Engineer: The target is Thiamine-binding protein domain-containing protein, possibly just one domain of it: MRLRVEFTTEPFDLDEAPPHALVAREVIEGAELDAVDVGPFGNTVEGGADSVLTAVDALLRKALDAGATRVSLQVNVIGEEEGG

The starting binder is a nanobody, numbered sequentially along its chain: QVQLVESGGGSVQAGGSLRLSCAASGRTSSIKDVAWFRQAPGKERENVAVILLSLGIKYYAESVKGRFTISRDNAKNTVYLQMNSLKPEDTAVYYCAAFAGSGLTKRIRESQEYWGQGTQVTVSS

Predicted structure:
């Protein structure tokens, strides 16, 4: 099972990234994921379910510890088609 | 590729209202976030508002909070900026920008940026 997670951490700052956003980015860039798409307002990660869920656990813990008061995320199943 | 077209700019008196539109075409399903920026003469371009499309989250610059509203058409290909209680300081070229996910296989990537041509907003006192 492959997953895609789209997420952002709040409070949001349009002028510069807050510490919790930087920490979350460090987590996902360091994780063993198939794809990491870093945007100015939100991030997207893709990979096998175990790797993605492990990265999500770490980003939640570290972002909240770094001052996030809300983390919003959406998880989608994106790629496991049975061969027949 | 994503193409963006702004419309709705013009001239108004202070205290007036305008509604900007940003119509998207092409690979619109790849768009993650849409933002409005503005640039006044002699100033750096600044972010005014953003909508994160899949999460439905909206953010505003402090200078426009309470006066501007970013929203999305139910058709999902157009984003609006409703600008109320306009001030001369809001005079600028307004740009919409879209930030889209990459389809490439490289592991870590920056979102792809697409920009409209800009629309002039002039607020006279």
């Amino acid at each position: 099972m492959r997953l895609r997670v789209e997420f952002t951490t709040e409070p949001f700052d349009l002028d510069e990234a807050p510490p919790h956003a930087l920490v979350a980015r460090e987590v996902i860039e360091g994780a063993e994921l198939d794809a990491v798409d870093v945007g100015p307002f939100g991030n997207t990660v893709e990979g096998g379910a175990d790797s993605v869920l492990t990265a999500v656990d770490a980003l939640l813990r570290k972002a909240l510890d770094a001052g996030a008061t809300r983390v919003s995320l959406q998880v989608n199943v994106i790629g496991e088609e049975e061969g027949g | 590729q994503v193409q963006l077209v702004e419309s709705g700019g013009g001239s108004v008196q202070a205290g007036g209202s305008l509604r900007l539109s940003c119509a998207a075409s092409g690979r619109t399903s790849s768009i993650k976030d849409v933002a409005w920026f503005r640039q006044a003469p002699g100033k750096e371009r600044e972010n005014v508002a953003v909508i994160l499309l899949s999460l439905g989250i909206k953010y505003y610059a402090e200078s426009v909070k309470g006066r501007f509203t970013i929203s999305r058409d139910n058709a999902k290909n157009t984003v609006y900026l409703q600008m109320n209680s306009l001030k001369p300081e809001d005079t600028a070229v307004y740009y919409c920008a879209a930030f889209a996910g990459s389809g490439l296989t490289k592991r870590i990537r920056e979102s792809q940026e697409y920009w409209g041509q800009g629309t002039q907003v002039t607020v006279s006192s």

Analyst: All structures and effects of sequence changes here are computed predictions, not measurements.

Engineer: The first design makes the binder changes I108->L and E110->V in CDR3. I108 rests against target E29 and V36, while E110 grazes target D37 and V38. Could this cost the binder some grip?

Analyst: No, the predicted grip stays as before, and neither change is kept. Both new residues make much the same contacts, and binder K32 adds a hydrogen bond to the target's D37 backbone. Leucine probably fills isoleucine's greasy role.

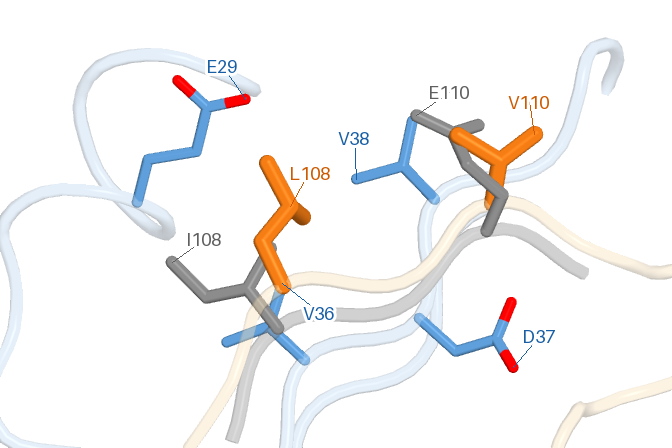
I108->L and E110->V, with old side chains gray, new ones orange, and target E29, V36, D37 and V38 blue. In every panel, a dashed line is a polar contact in that particular model; only those that persist from model to model count as bonds in the text.

Engineer: Does E110->I, at that same glancing contact, make the association less stable?

Analyst: No, modelled stability is about the same, so the starting design stays. Isoleucine also only skims the target, although binder R107 now leans on target D34. The side chain at 110 seems to contribute little.

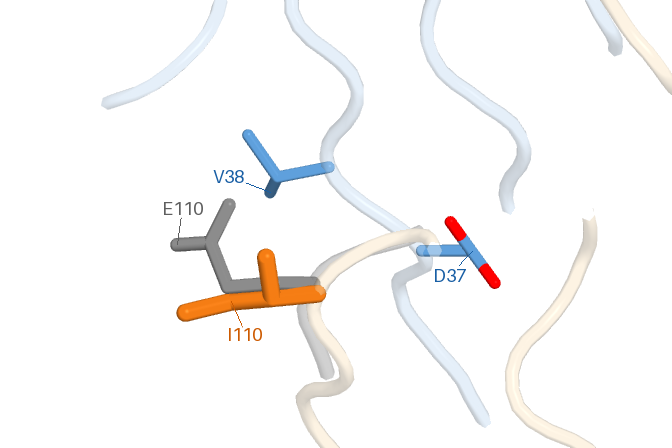
E110->I beside target D37 and V38.

Engineer: In CDR3, R107 lightly touches target D34, A35 and V36, while S111 hydrogen-bonds to target D37 and the V38 backbone. How would you describe the impact of R107->L with S111->D?

Analyst: Negative, by prediction, so both are dropped. L107 pairs backbones with target V36, and D111 keeps its backbone bond but puts a negative charge beside target D37. Repulsion is plausible, though this design cannot separate the two changes.

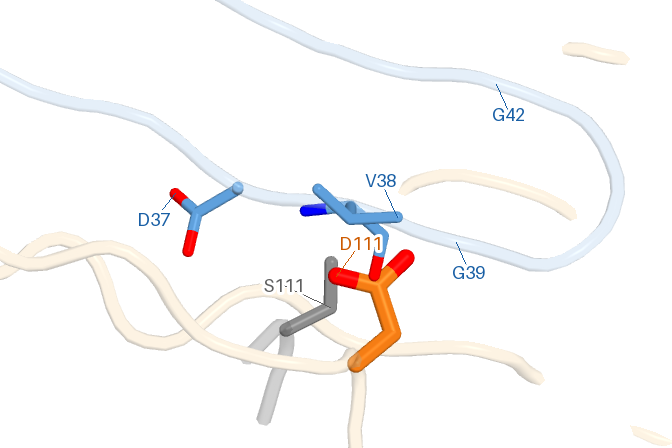
S111->D near target D37, V38 and G39.

Engineer: I57 in CDR2 just reaches target T8, E10 and S72. Is the I57->L design a tighter or looser binder than the best design so far?

Analyst: Tighter in the prediction, and it is carried forward. Leucine touches those residues just as lightly, but binder V50 gains contact with target F12 and L14. The different branching may help the neighbouring hydrophobic surface settle.

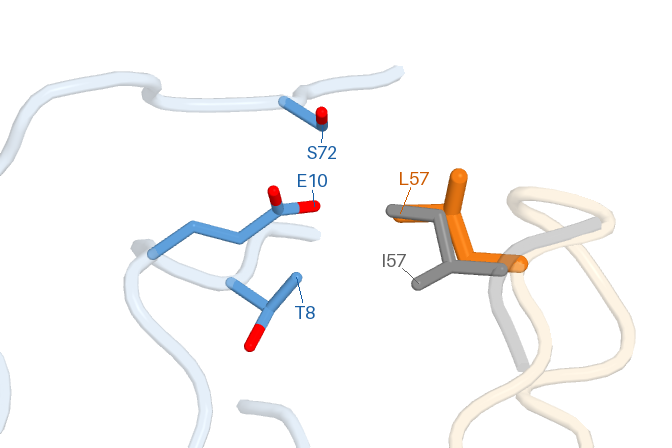
I57->L with target T8, E10 and S72.

Engineer: L52 in CDR2 lies against target T8 and F41, and the backbone of S102 in CDR3 bonds to target D37. Is L52->M with S102->F an upgrade?

Analyst: No, a large predicted downgrade, and both are discarded. The binder can no longer be placed reliably on the target, so there are no contacts to explain the loss or assign it to either change.

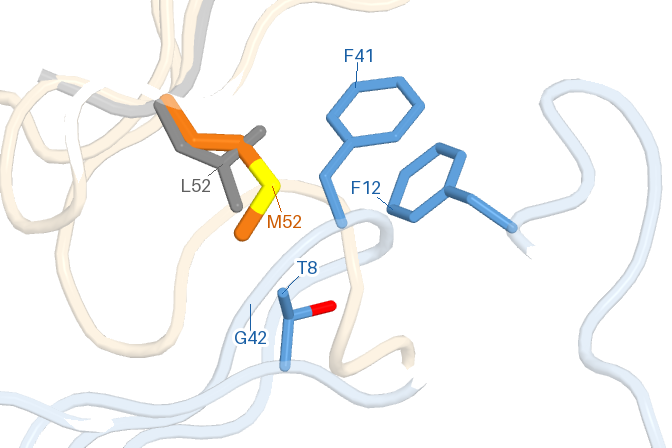
L52->M laid onto the earlier design's pose, with target T8, F12, F41 and G42.

Engineer: L55 in CDR2 nestles against target F7, T8, L73 and Q74. Is binding lower or higher after L55->I?

Analyst: Predicted binding is far lower, so leucine stays. Isoleucine only brushes target E6, S72 and Q74, and new contacts from binder L104 to target A35 and E46 do not compensate. Branching next to the backbone probably spoils the fit against these strands, despite similar hydrophobicity.

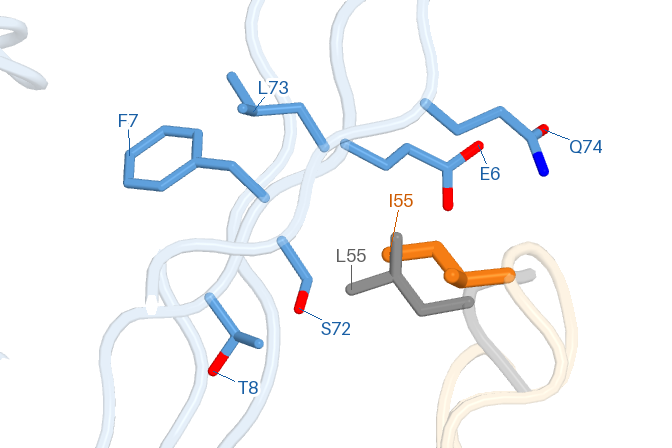
L55->I among target E6, F7, T8, S72, L73 and Q74.

Engineer: K32 in CDR1 forms a salt bridge with target D37 and a hydrogen bond with target T44. Could K32->Q, together with L55->Q at that strand contact, loosen the grip?

Analyst: Yes, the modelled grip loosens greatly, and neither is kept. Both glutamines make only faint contact, and binder S111 loses its hydrogen bond to target D37. Losing the charge pair, the hydrophobic fit or both could be responsible.

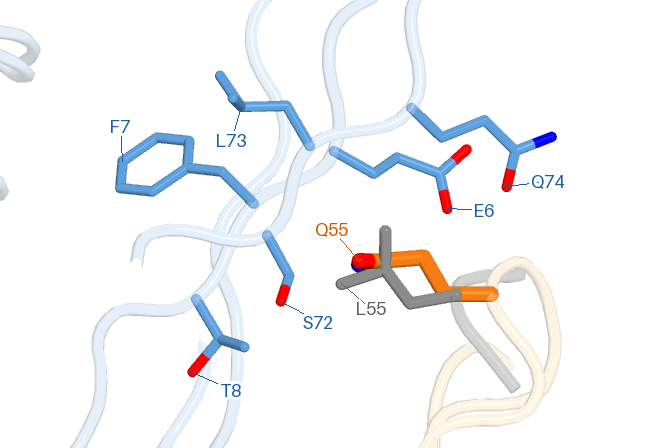
L55->Q facing target E6, F7, S72, L73 and Q74.

Engineer: F99 in CDR3 sits on target P40 and F41. Does F99->L make the association less stable?

Analyst: Yes, it is computed to be less stable, so F99 remains. Leucine reaches the same pair, but binder V50 loses target F12. A flat aromatic ring likely suits this proline and phenylalanine surface better.

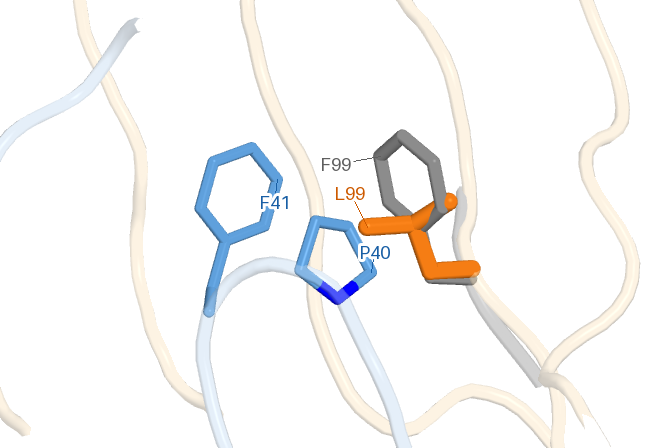
F99->L against target P40 and F41.

Engineer: Neither K58 in CDR2 nor K106 in CDR3 has a lasting contact with the target. What is the impact of K58->T with K106->S?

Analyst: Most likely positive, according to the prediction, and both join the best design so far. Neither new residue touches the target consistently, so the contacts do not explain the gain.

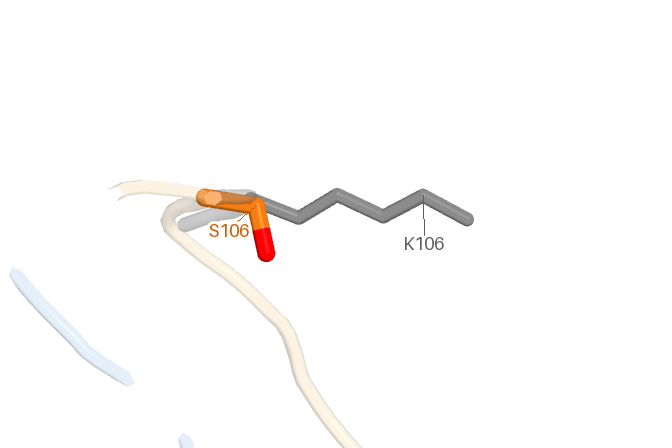
K106->S, with no target residue close enough to draw.

Engineer: In CDR2, V50 contacts target F12, L14 and F41, while Y59 lies against target E10 and F12 and hydrogen-bonds to E10. Is V50->I with Y59->M tighter or looser?

Analyst: Much looser, as modelled, so both are rejected. I50 loses target L14, and M59 keeps its neighbours but lacks the hydroxyl that bonded to target E10. Either loss may matter, despite new contacts elsewhere, including a salt bridge from binder E110 to target R25.

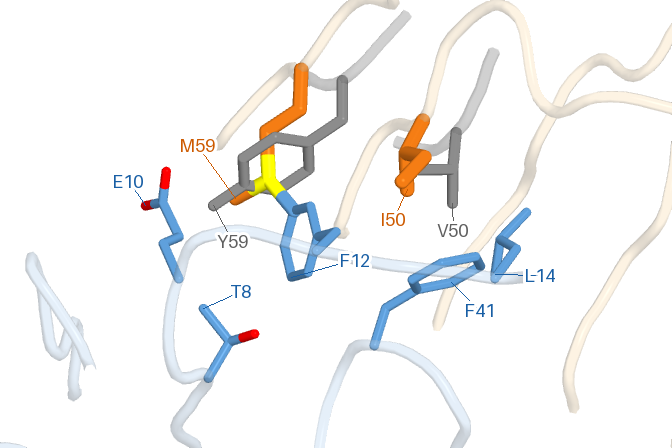
V50->I and Y59->M with target E10, F12, L14 and F41.

Engineer: S54 in CDR2 hydrogen-bonds to target E6 and, through its backbone, to target Q74. G101 in CDR3 hardly reaches target D37. Is S54->G with G101->L an upgrade?

Analyst: Yes, a predicted upgrade, and both are carried forward. G54 keeps the backbone bond, and L101 presses against target D37 and T44. Binder K32 loses its bonds to those two residues, and binder L52 leaves target F41. The added leucine surface may outweigh the losses, but neither change is tested alone.

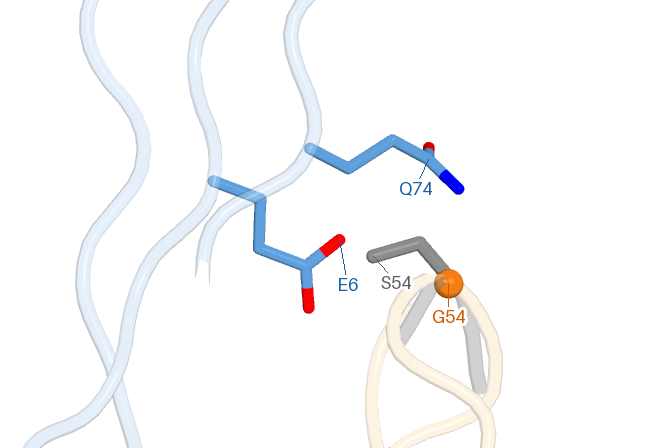
S54->G beside target E6 and Q74.

Engineer: Binder Y59 still holds target E10 and F12. R109 in CDR3 pairs backbones with target V36 and V38 and rests on target D37. Is binding lower or higher after Y59->A with R109->P?

Analyst: Far lower in the prediction, so neither stays. A59 retains only target F12, P109 loses the backbone pairing, and binder V50 parts from target F12 and L14. Proline has no amide hydrogen to donate and alanine has no ring, so both patches probably suffer.

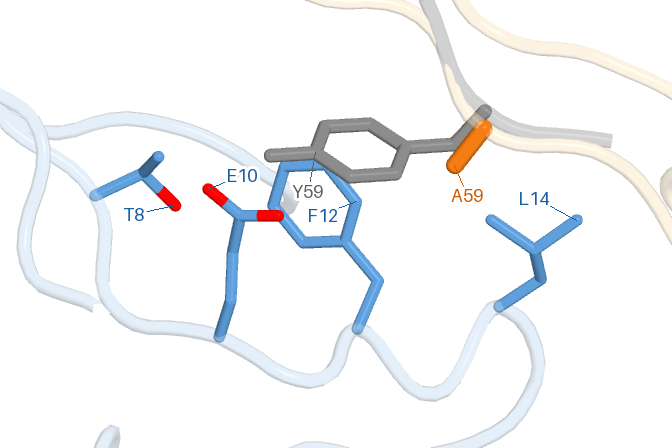
Y59->A near target E10, F12 and L14.

Engineer: Binder S111 hydrogen-bonds to target D37 and V38 through both its side chain and its backbone. Could S111->D alone cost some grip?

Analyst: Yes, the expected grip loosens, and serine stays. Aspartate keeps the backbone pairing with target V38 but gives up the other bonds and sits close to target D37. Like-charge repulsion is now a stronger explanation, even though binder R109 gains a salt bridge to that residue.

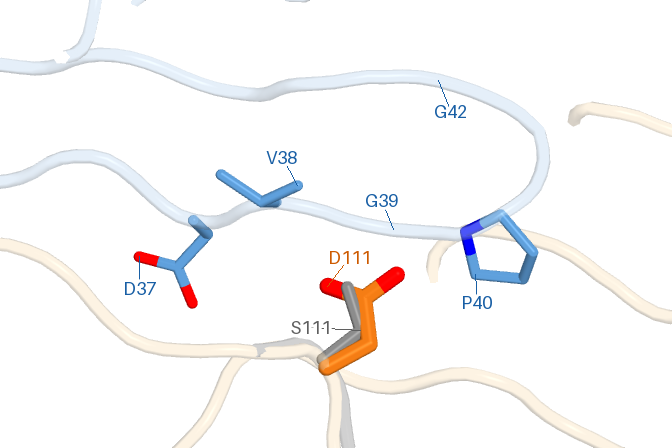
S111->D alongside target D37, V38 and G39.

Engineer: Back in CDR3, R109 pairs with the target strand at V36 and V38, which E110 merely skirts. Does R109->Y with E110->D destabilize the association?

Analyst: Yes, predicted stability falls sharply, and both are dropped. Tyrosine contacts target A35, D37 and E46, hydrogen-bonding to the last, but keeps backbone pairing only with V36. D110 has no steady partner, and binder L101 loses target T44. The pair may pull the loop out of alignment.

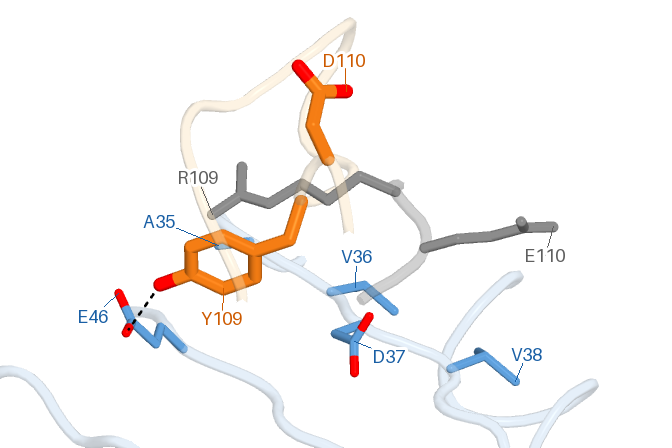
R109->Y and E110->D with target A35, V36, D37, V38 and E46.

Engineer: How would you describe the impact of Y59->G with I108->T? The binder's tyrosine covers target E10 and F12, and its isoleucine meets target E29 and V36.

Analyst: Probably negative, as computed, so neither is adopted. G59 only grazes target F12 and L14, T108 keeps just target V36, and binder V50 again loses target F12 and L14. Reduced nonpolar contact at either position could account for it.

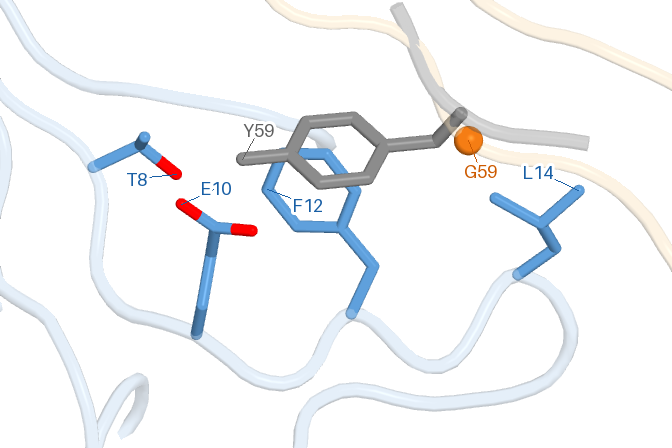
Y59->G by target E10, F12 and L14.

Engineer: Relative to the best design so far, is R109->H, at the position pairing with target V36 and V38, tighter or looser?

Analyst: Neither; predicted affinity is about equal, and arginine stays. Histidine preserves the backbone pairing and hydrogen-bonds to target D37, while binder S111 loses its backbone bond to that residue. This suggests the backbone at 109 matters more than arginine's charge.

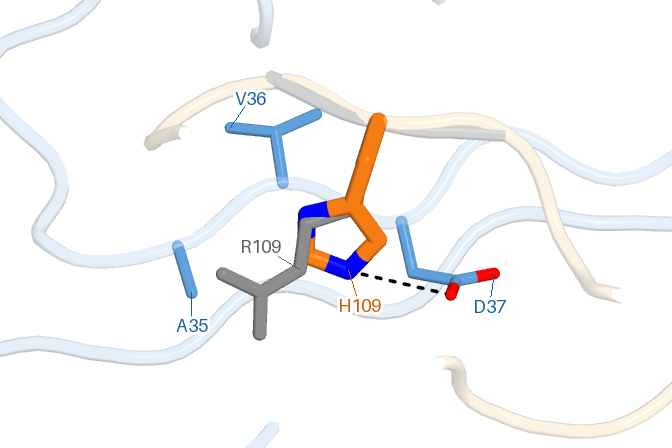
R109->H next to target A35, V36 and D37.

Engineer: K32 in CDR1 now hydrogen-bonds to the backbone of target G42. Is K32->R an upgrade?

Analyst: No, a modelled downgrade, so lysine remains. Arginine trades that bond for a salt bridge with target E6 but comes close to positively charged target R4, and binder V50 loses target F12. Repulsion and the lost contacts may outweigh the new bridge.

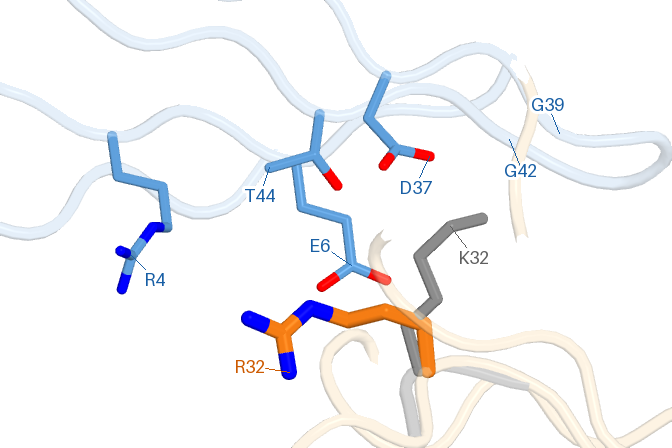
K32->R among target R4, E6, D37 and G42.

Engineer: G54 in CDR2 offers only a backbone bond to target Q74. Is binding lower or higher after G54->I?

Analyst: Neither; it is predicted to be essentially the same, and glycine stays. Isoleucine keeps the bond and leans on target E6 and Q74, while binder K32 gains a salt bridge to target E6. The position apparently has room for bulk without profiting from it.

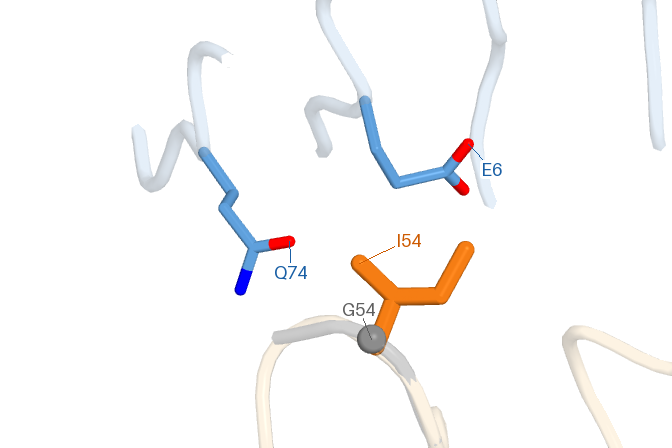
G54->I against target E6 and Q74.

Engineer: Binder K32 bonds to target G42, and binder V50 touches target F12, L14 and F41. Could K32->S with V50->Y weaken the grip?

Analyst: Yes, the computed grip loosens greatly, and both are rejected. S32 has no lasting contact and Y50 loses target L14. Binder G54 and L101 also lose target Q74 and T44, respectively. Tyrosine may be too bulky or serine too short, but their effects are not separated.

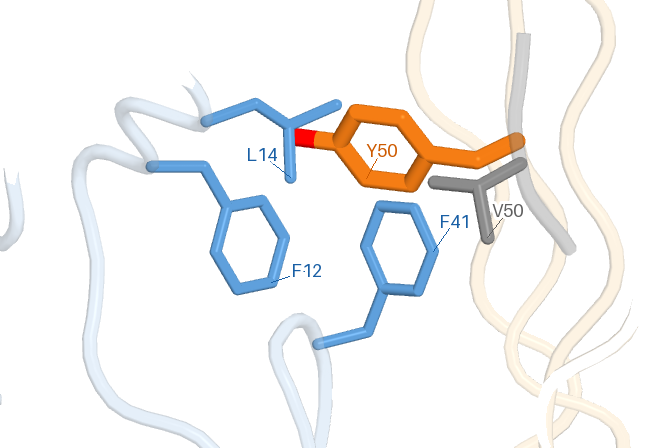
V50->Y with target F12, L14 and F41.

Engineer: Which design is best overall?

Analyst: The one carrying S54->G, I57->L, K58->T, G101->L and K106->S. It is predicted to bind far better than the start, with a confidently modelled interface: QVQLVESGGGSVQAGGSLRLSCAASGRTSSIKDVAWFRQAPGKERENVAVILLGLGLTYYAESVKGRFTISRDNAKNTVYLQMNSLKPEDTAVYYCAAFALSGLTSRIRESQEYWGQGTQVTVSS

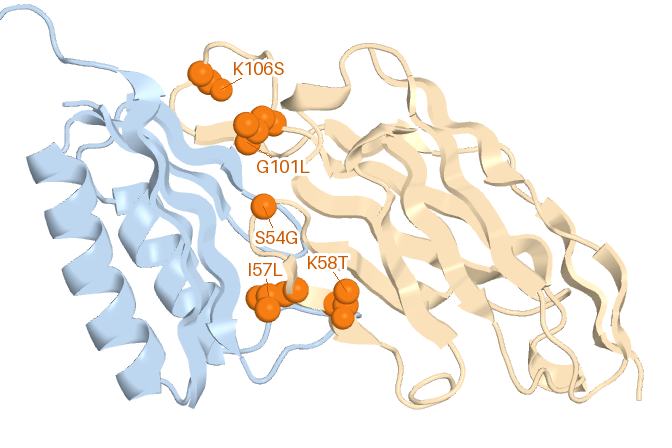
The whole final complex, with the target pale blue, the binder pale orange and side chains that differ from the start as orange spheres.

Engineer: What does this target want from a binder?

Analyst: The predictions favor a CDR3 that pairs backbones with target V36 and V38 through binder positions 107, 109 and 111. Around target D37, they favor a small hydrogen-bonding serine at 111, and the best design adds leucine at 101, though that arrives together with glycine at 54.

For the hydrophobic loop residues F12, L14, P40 and F41 of the target, they favor an aromatic ring at binder position 99 and, on evidence from paired changes only, compact valine at 50 and tyrosine at 59, which also bonds to target E10. Against the target strands, leucine is preferred to isoleucine at binder positions 55 and 57, strongly so at 55. Binder positions 54 and 110 look more tolerant, and 109 accepts histidine.

They argue against an acid at binder position 111, arginine at 32 near target R4, and changes that disturb the CDR3 backbone pairing. New contacts elsewhere seldom make up for a predicted loss of fit at these sites.